Mutating an antibody Fv against a Rhodopseudomonas DUF1488 protein

The target was a DUF1488 domain-containing protein from Rhodopseudomonas, with this sequence: MTFTSGKFRGYDGDRSVVLFSMMDDYTEVPCAISSDAMDFLDGAKRTPAAQREQQFMRLRASIEQRAEHKFVHAELEGNPAGVILRSIDFR

The starting Fv, its heavy chain (HC) and light chain (LC) each numbered sequentially, was: VH: QVQLVQSGGGVVQPRRSLRLSCAASGFTSKKGTMHWVRQAPGKGLEWVAVIELISGEKYYADSVKGRFTVSRDNSKNTLYLQMNSLRAEDTSVYYCARVEVKFDKESNGFELQVTWGQGTLVTVSS VL: QPVLTQPPSASGSPGQRVTISCSGSSSNVGNVNINWYQQLPGTAPKLLIYSNNFRPSGVPDRFSGSKSGTSASLAISGLQSEDEAVYYCAALFRNDTILYVFGGGTKLTVL

Every structure and binding outcome here came from prediction, and nothing was measured.

The first variant was HC Phe103→Leu + LC Asn95→Ser. HC Phe103, in CDR-H3, had rested on target Thr27, while LC Asn95 had no stable partner. The pair was predicted to weaken binding greatly against the starting design. No reliable complex emerged, and loss of the aromatic ring seemed the likelier cause, as only that position had held a steady contact.

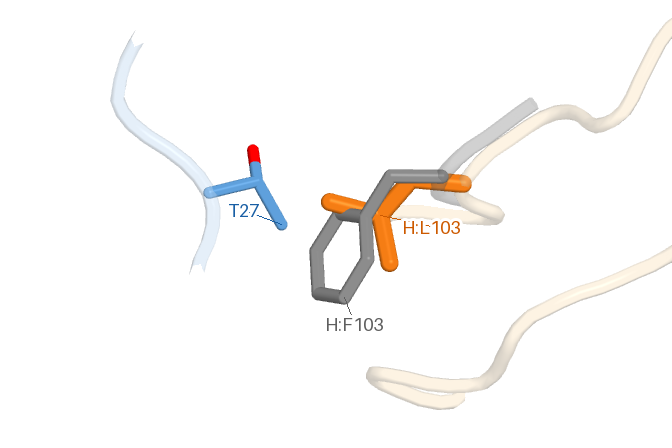
HC Phe103→Leu overlaid on the earlier pose by target Thr27, with the old side chain gray, the new one orange and target residues blue. Each close-up shows one of several predicted models, with close polar atoms joined by dashes; the text goes by what most predictions agree on, which may be fewer bonds.

Next came HC Gly32→Leu + HC Thr33→Ser + HC Phe103→Met. In CDR-H1, Gly32 had grazed target Val72 and Thr33 had packed against Val72 and His73 on a target helix; HC Phe103 lay on Thr27. This was predicted to impair binding severely, and the docking became uncertain. Crowding at 32, a missing methyl at 33 or the lost ring could each have contributed.

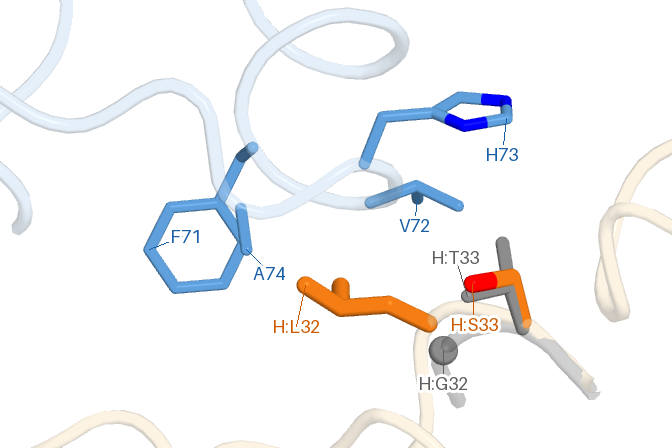
HC Gly32→Leu and HC Thr33→Ser on the earlier pose, near target Phe71, Val72, His73 and Ala74.

HC Thr33→Ala + HC Glu52→Thr + LC Asn33→Asp followed. Both HC residues had packed on target Val72 and His73, with Glu52 also hydrogen-bonding to His69 and His73. LC Asn33 had bonded to the target Leu76 backbone. The variant was predicted to diminish binding sharply and found no dependable placement. Shorter side chains may have fallen short of the helix, and the aspartate brought negative charge toward an acidic target loop.

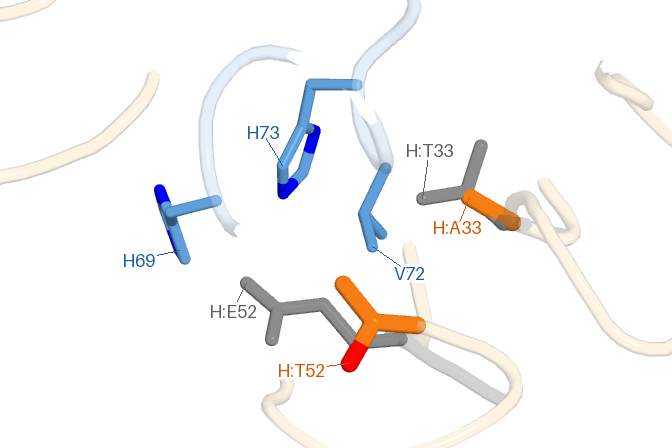
HC Glu52→Thr and HC Thr33→Ala on the earlier pose, beside target His69, Val72 and His73.

HC Ile54→Leu + HC Leu112→Phe + LC Ser51→Phe replaced residues that had, respectively, touched target Thr2, touched Ala74 and hydrogen-bonded to the Leu76 backbone. Together they were predicted to weaken binding drastically. No convincing pose remained, possibly because the added rings needed more room than the loop around target Ala74 and Leu76 allowed.

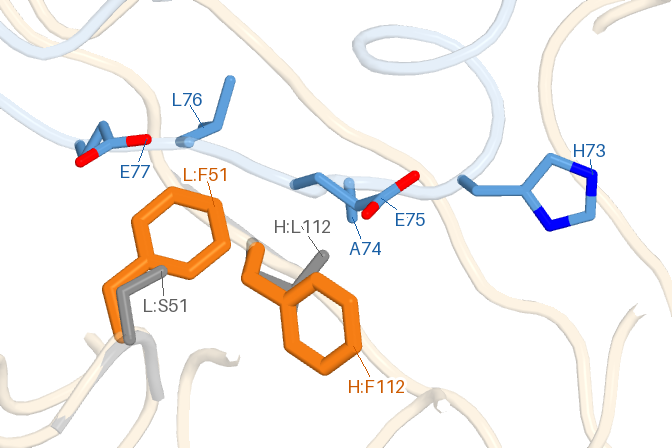
LC Ser51→Phe and HC Leu112→Phe on the earlier pose, along target His73 through Glu77.

In HC Glu52→Arg + HC Leu112→Arg, arginines replaced the partner of target His69 and His73 and the residue covering Ala74. The change was predicted to impair binding heavily, leaving the orientation unresolved. Arginine cannot accept hydrogen bonds through its side chain as glutamate does, which may have mattered at 52.

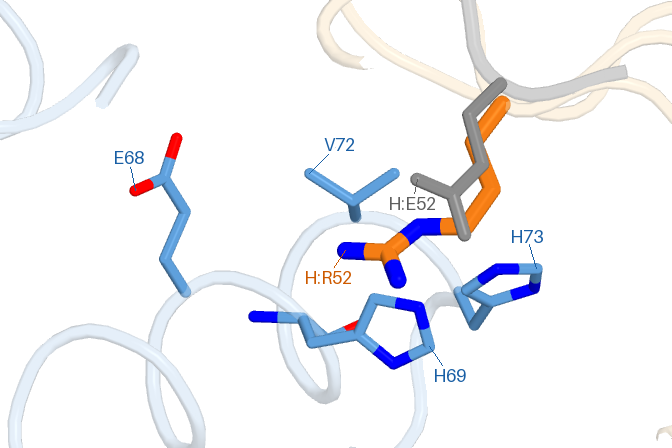
HC Glu52→Arg on the earlier pose, among target Glu68, His69, Val72 and His73.

HC Ile54→Val + LC Ser51→Gly + LC Asn95→Arg altered the contact with target Thr2, the bond to the Leu76 backbone and a position with no regular partner. This was predicted to leave binding about the same, so the starting design remained the current lead. HC Val54 and LC Gly51 only brushed their former partners, LC Arg95 found none, and LC Phe54 picked up target Ala81. The lost contacts appeared dispensable, or at least easily offset.

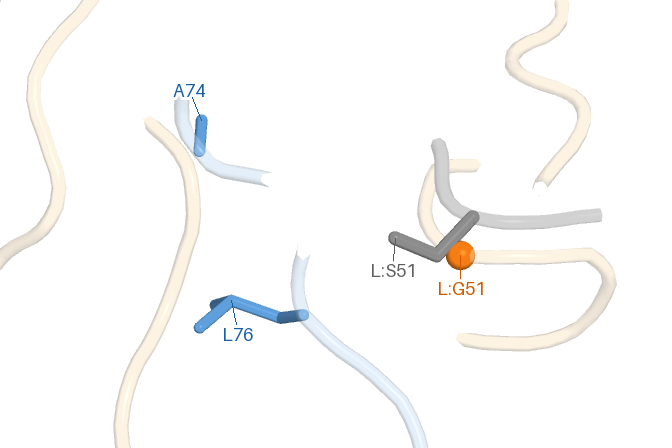
LC Ser51→Gly near target Ala74 and Leu76.

The next variant was HC Lys31→Ile + LC Tyr100→Gln. HC Lys31 had touched target Thr2 and formed salt bridges with Asp24 and Asp25, while LC Tyr100 had both packed on and hydrogen-bonded to His73. These mutations were predicted to diminish binding greatly. With no trustworthy complex, the cost of losing the charge could not be separated from that of losing the ring.

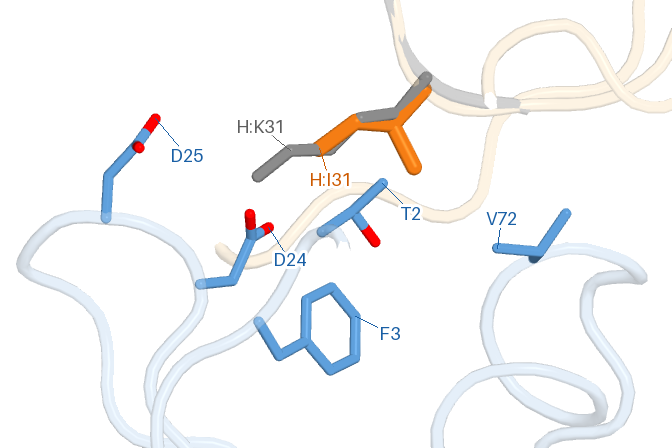
HC Lys31→Ile on the earlier pose, near target Thr2, Phe3, Asp24, Asp25 and Val72.

HC Phe103→Tyr + LC Arg94→Asp came next. HC Phe103 had lain on target Thr27. LC Arg94, in CDR-L3, had bonded to His69 and bridged to Glu75, but also pressed against the like-charged Arg66. The pair was predicted to improve binding and became the current lead. HC Tyr103 kept the Thr27 contact, and LC Asp94 formed a salt bridge with Arg66 while retaining the His69 bond. LC Ile98 gained packing on His69, and HC Thr33 lost it on His73. Turning repulsion into attraction was a plausible reason, though neither mutation was tried alone.

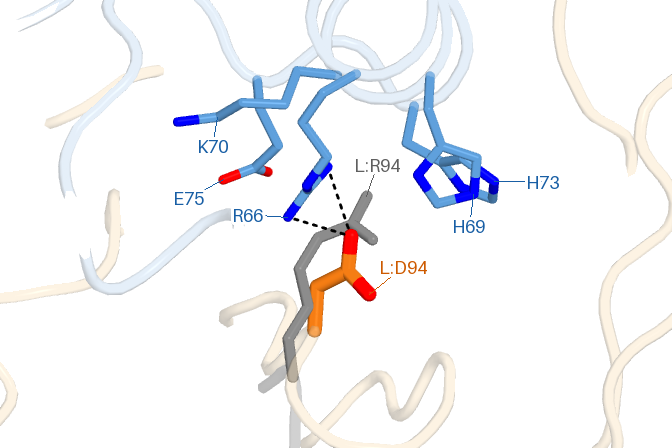
LC Arg94→Asp among target Arg66, His69, Lys70, His73 and Glu75.

On that background came HC Thr33→Ala + LC Asn31→Tyr + LC Phe54→Tyr. HC Thr33 had packed on target Val72, LC Asn31 had no lasting contact, and LC Phe54 had skimmed Gly78. The set was predicted to weaken binding. LC Tyr31 reached target Ile88 and LC Tyr54 bonded to the Gly78 backbone, but HC Ala33 scarcely met the helix and LC Tyr100 lost its bond to His73. A looser hold on the helix may have outweighed the gains.

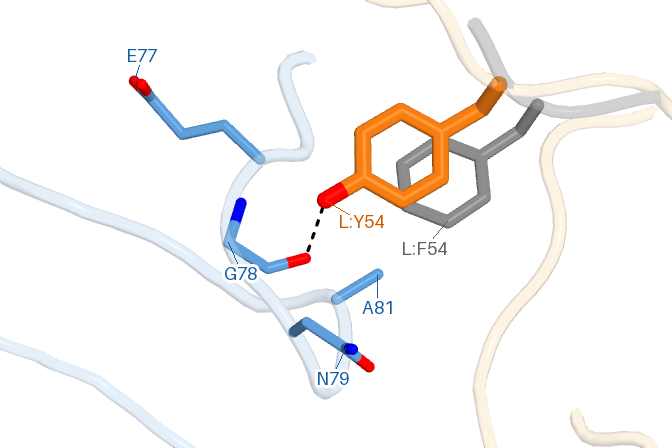
LC Phe54→Tyr beside target Glu77, Gly78, Asn79 and Ala81.

HC Tyr103→Ile + LC Ser51→Asp exchanged the ring on target Thr27 and the hydroxyl bonded to the Leu76 backbone. This was predicted to impair binding severely. HC Ile103 still touched Thr27, but LC Asp51 lost the bond and the pose moved, taking HC Val101 off Leu76 and HC Phe110 off Thr27. A carboxylate probably suited the acidic loop poorly, and the result also fitted a preference for an aromatic at HC 103.

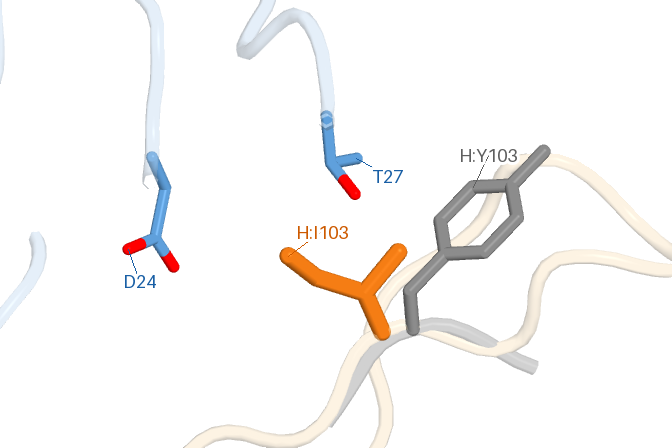
HC Tyr103→Ile near target Asp24 and Thr27.

In HC Glu52→Leu + LC Ser51→Ile, hydrophobic residues replaced the hydrogen-bond partners of target His73 and the Leu76 backbone. The variant was predicted to diminish binding markedly. HC Leu52 packed on Val72 and His73 as glutamate had, and LC Ile51 packed on Leu76, but both bonds vanished. HC Thr33 and HC Val50 also lost their helix contacts. Since glycine had been tolerated at LC 51, added bulk there or the missing HC 52 bond seemed more likely than loss of the serine bond.

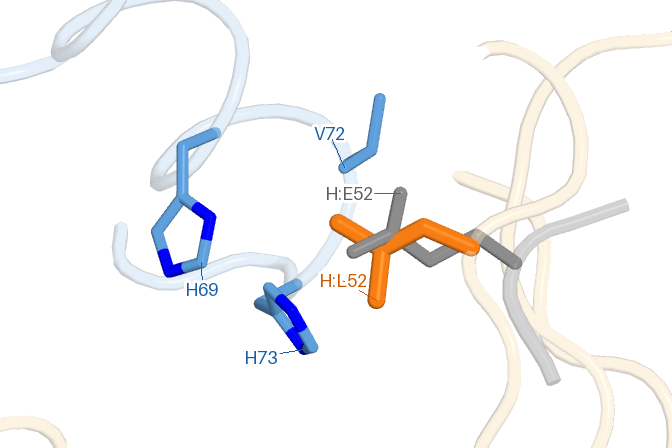
HC Glu52→Leu against target His69, Val72 and His73.

LC Leu92→Pro + LC Asp94→Leu both fell in CDR-L3. Leu92 had packed on target His73 and Glu75, and Asp94 had paired with Arg66 and His69. They were predicted to weaken binding greatly. LC Pro92 kept only Glu75. LC Leu94 packed on His73 and Glu75 and bonded to Arg66 through its backbone, but the salt bridge and His69 bond were gone. Packing apparently could not replace those polar contacts, and proline may also have distorted the loop.

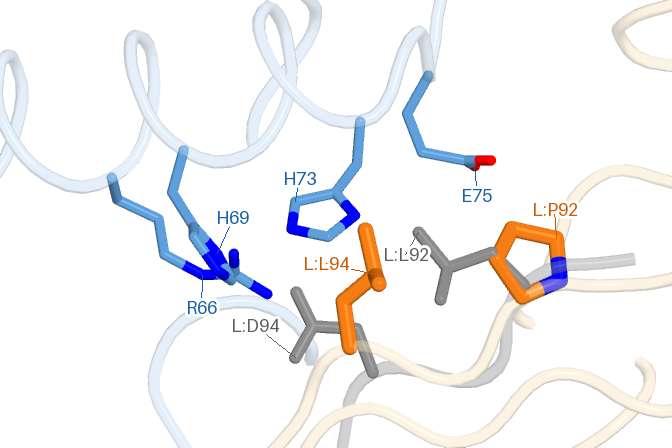
LC Asp94→Leu and LC Leu92→Pro with target Arg66, His69, His73 and Glu75.

HC Phe110→Trp + HC Leu112→Lys both fell in CDR-H3. Phe110 had packed on target Thr27, Val29 and Phe71, and Leu112 on Ala74. The pair was predicted to boost binding greatly and took over as the current lead. HC Trp110 kept the old contacts, extended to Asp24 and Leu76, hydrogen-bonded to the Glu28 backbone and made a backbone-to-backbone bond with Ala81. HC Lys112 still covered Ala74, while HC Lys31 gave up its bridge to Asp25. The indole, offering a broader surface and a hydrogen-bond donor, probably fitted better between target strand and helix, although the lysine's share remained unknown.

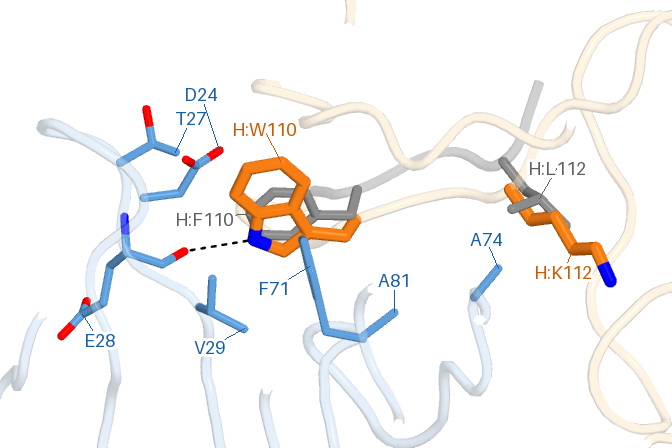
HC Phe110→Trp and HC Leu112→Lys with target Asp24, Thr27, Glu28, Val29, Phe71, Ala74 and Ala81.

HC Glu52→Asp + LC Asn33→Asp followed. HC Glu52 had packed on target Val72 and His73 and bonded to the latter, and LC Asn33 by then bonded to Glu75. These were predicted to impair binding. HC Asp52 preserved the hydrogen bond but not the packing, and LC Asp33 lost Glu75 and merely grazed Leu76. Shorter reach at the first position and repulsion from Glu75 at the second were both reasonable explanations.

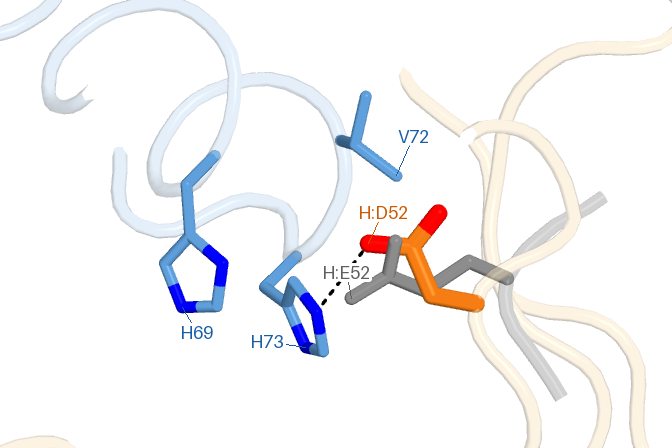
HC Glu52→Asp beside target His69, Val72 and His73.

HC Glu111→Met + LC Tyr100→Arg replaced a residue at the fringe of target Leu76 and the ring that packed on and bonded to His73. The combination was predicted to diminish binding. HC Met111 stayed marginal. LC Arg100 bonded to His73 without packing on it, and LC Leu92 and LC Ile98 lost contact with His73 and His69, respectively. The ring may have helped organize CDR-L3 around the histidines.

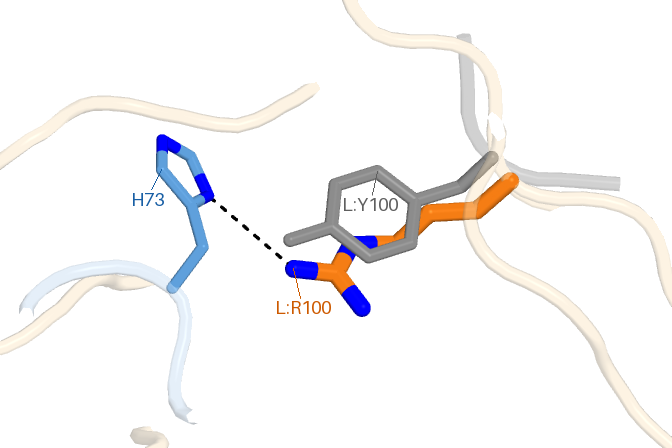
LC Tyr100→Arg next to target His73.

Then came HC Val101→Ala + LC Asn33→Leu + LC Phe54→Tyr. HC Val101 had packed on target Phe71, Ala74 and Leu76, LC Asn33 had bonded to Glu75, and LC Phe54 had touched Glu77 and Ala81. This variant was predicted to strengthen binding and became the current lead. HC Ala101 retained Phe71 and Leu76, LC Leu33 lay along Glu75 and Glu77, and LC Tyr54 kept Glu77 while bonding to the Gly78 backbone. Closer coverage of the loop may have helped. The same tyrosine had appeared in an earlier rejected variant, so it could not be credited alone.

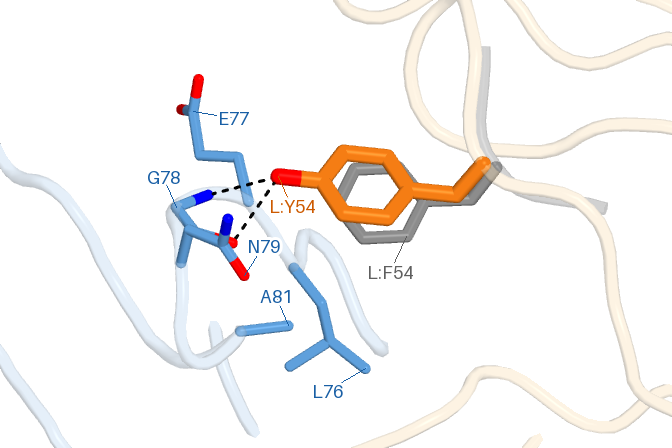
LC Phe54→Tyr along target Leu76, Glu77, Gly78, Asn79 and Ala81.

LC Leu33→Ile + LC Leu92→Ile + LC Asp94→Asn altered the packing on target Glu75 and Glu77, the packing on His73 and Glu75, and the pairing with Arg66 and His69, in that order. The set was predicted to weaken binding. LC Ile33 kept its contacts, but LC Ile92 lost His73. LC Asn94 bonded to His69, Glu75 and, through its backbone, Arg66, yet could form no salt bridge. HC Trp110 also lost Leu76 and its Ala81 bond. As with leucine at LC 94, the result suggested that the negative charge mattered.

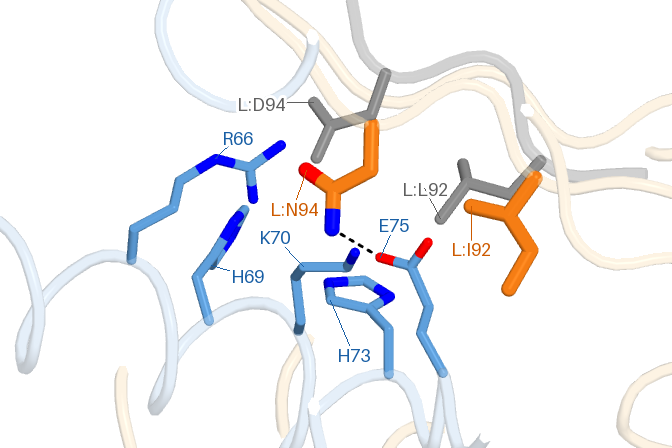
LC Asp94→Asn and LC Leu92→Ile with target Arg66, His69, Lys70, His73 and Glu75.

The best design therefore carried HC Val101→Ala + HC Phe103→Tyr + HC Phe110→Trp + HC Leu112→Lys + LC Asn33→Leu + LC Phe54→Tyr + LC Arg94→Asp. It was predicted to improve binding greatly over the start, with a confidently modelled interface. Its sequence was: VH: QVQLVQSGGGVVQPRRSLRLSCAASGFTSKKGTMHWVRQAPGKGLEWVAVIELISGEKYYADSVKGRFTVSRDNSKNTLYLQMNSLRAEDTSVYYCARVEAKYDKESNGWEKQVTWGQGTLVTVSS VL: QPVLTQPPSASGSPGQRVTISCSGSSSNVGNVLINWYQQLPGTAPKLLIYSNNYRPSGVPDRFSGSKSGTSASLAISGLQSEDEAVYYCAALFDNDTILYVFGGGTKLTVL

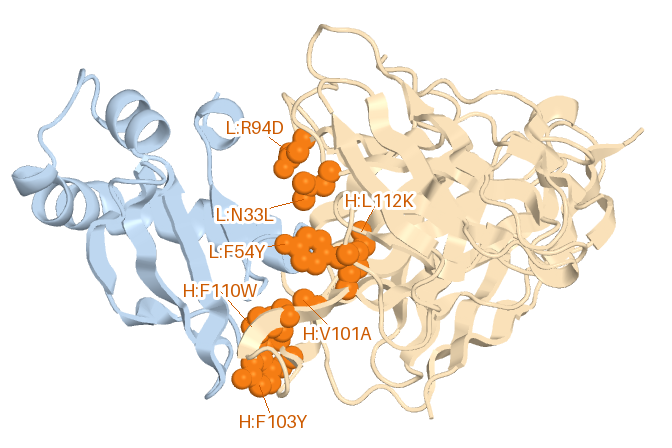
The whole final complex, with the target pale blue, the binder pale orange and side chains that differ from the start as orange spheres.

The predictions favored a binder that gripped the target helix around His73 together with the nearby strand and loop. On the helix, they favored threonine at HC 33, a full-length glutamate at HC 52, leucine at LC 92, tyrosine at LC 100 and aspartate at LC 94 facing Arg66. On the strand, they favored lysine at HC 31 against Asp24, an aromatic at HC 103 over Thr27, and tryptophan at HC 110 reaching across to Phe71. Along the loop, the preferred combination was alanine at HC 101, lysine at HC 112, leucine at LC 33, tyrosine at LC 54 and a small residue at LC 51.

The predictions argued against aspartate at LC 33 or LC 51 near the acidic loop, bulk at LC 51, a positive or neutral residue facing Arg66, and trimming the side chains around His73. Because mutations always came in groups, each of these preferences remained an inference.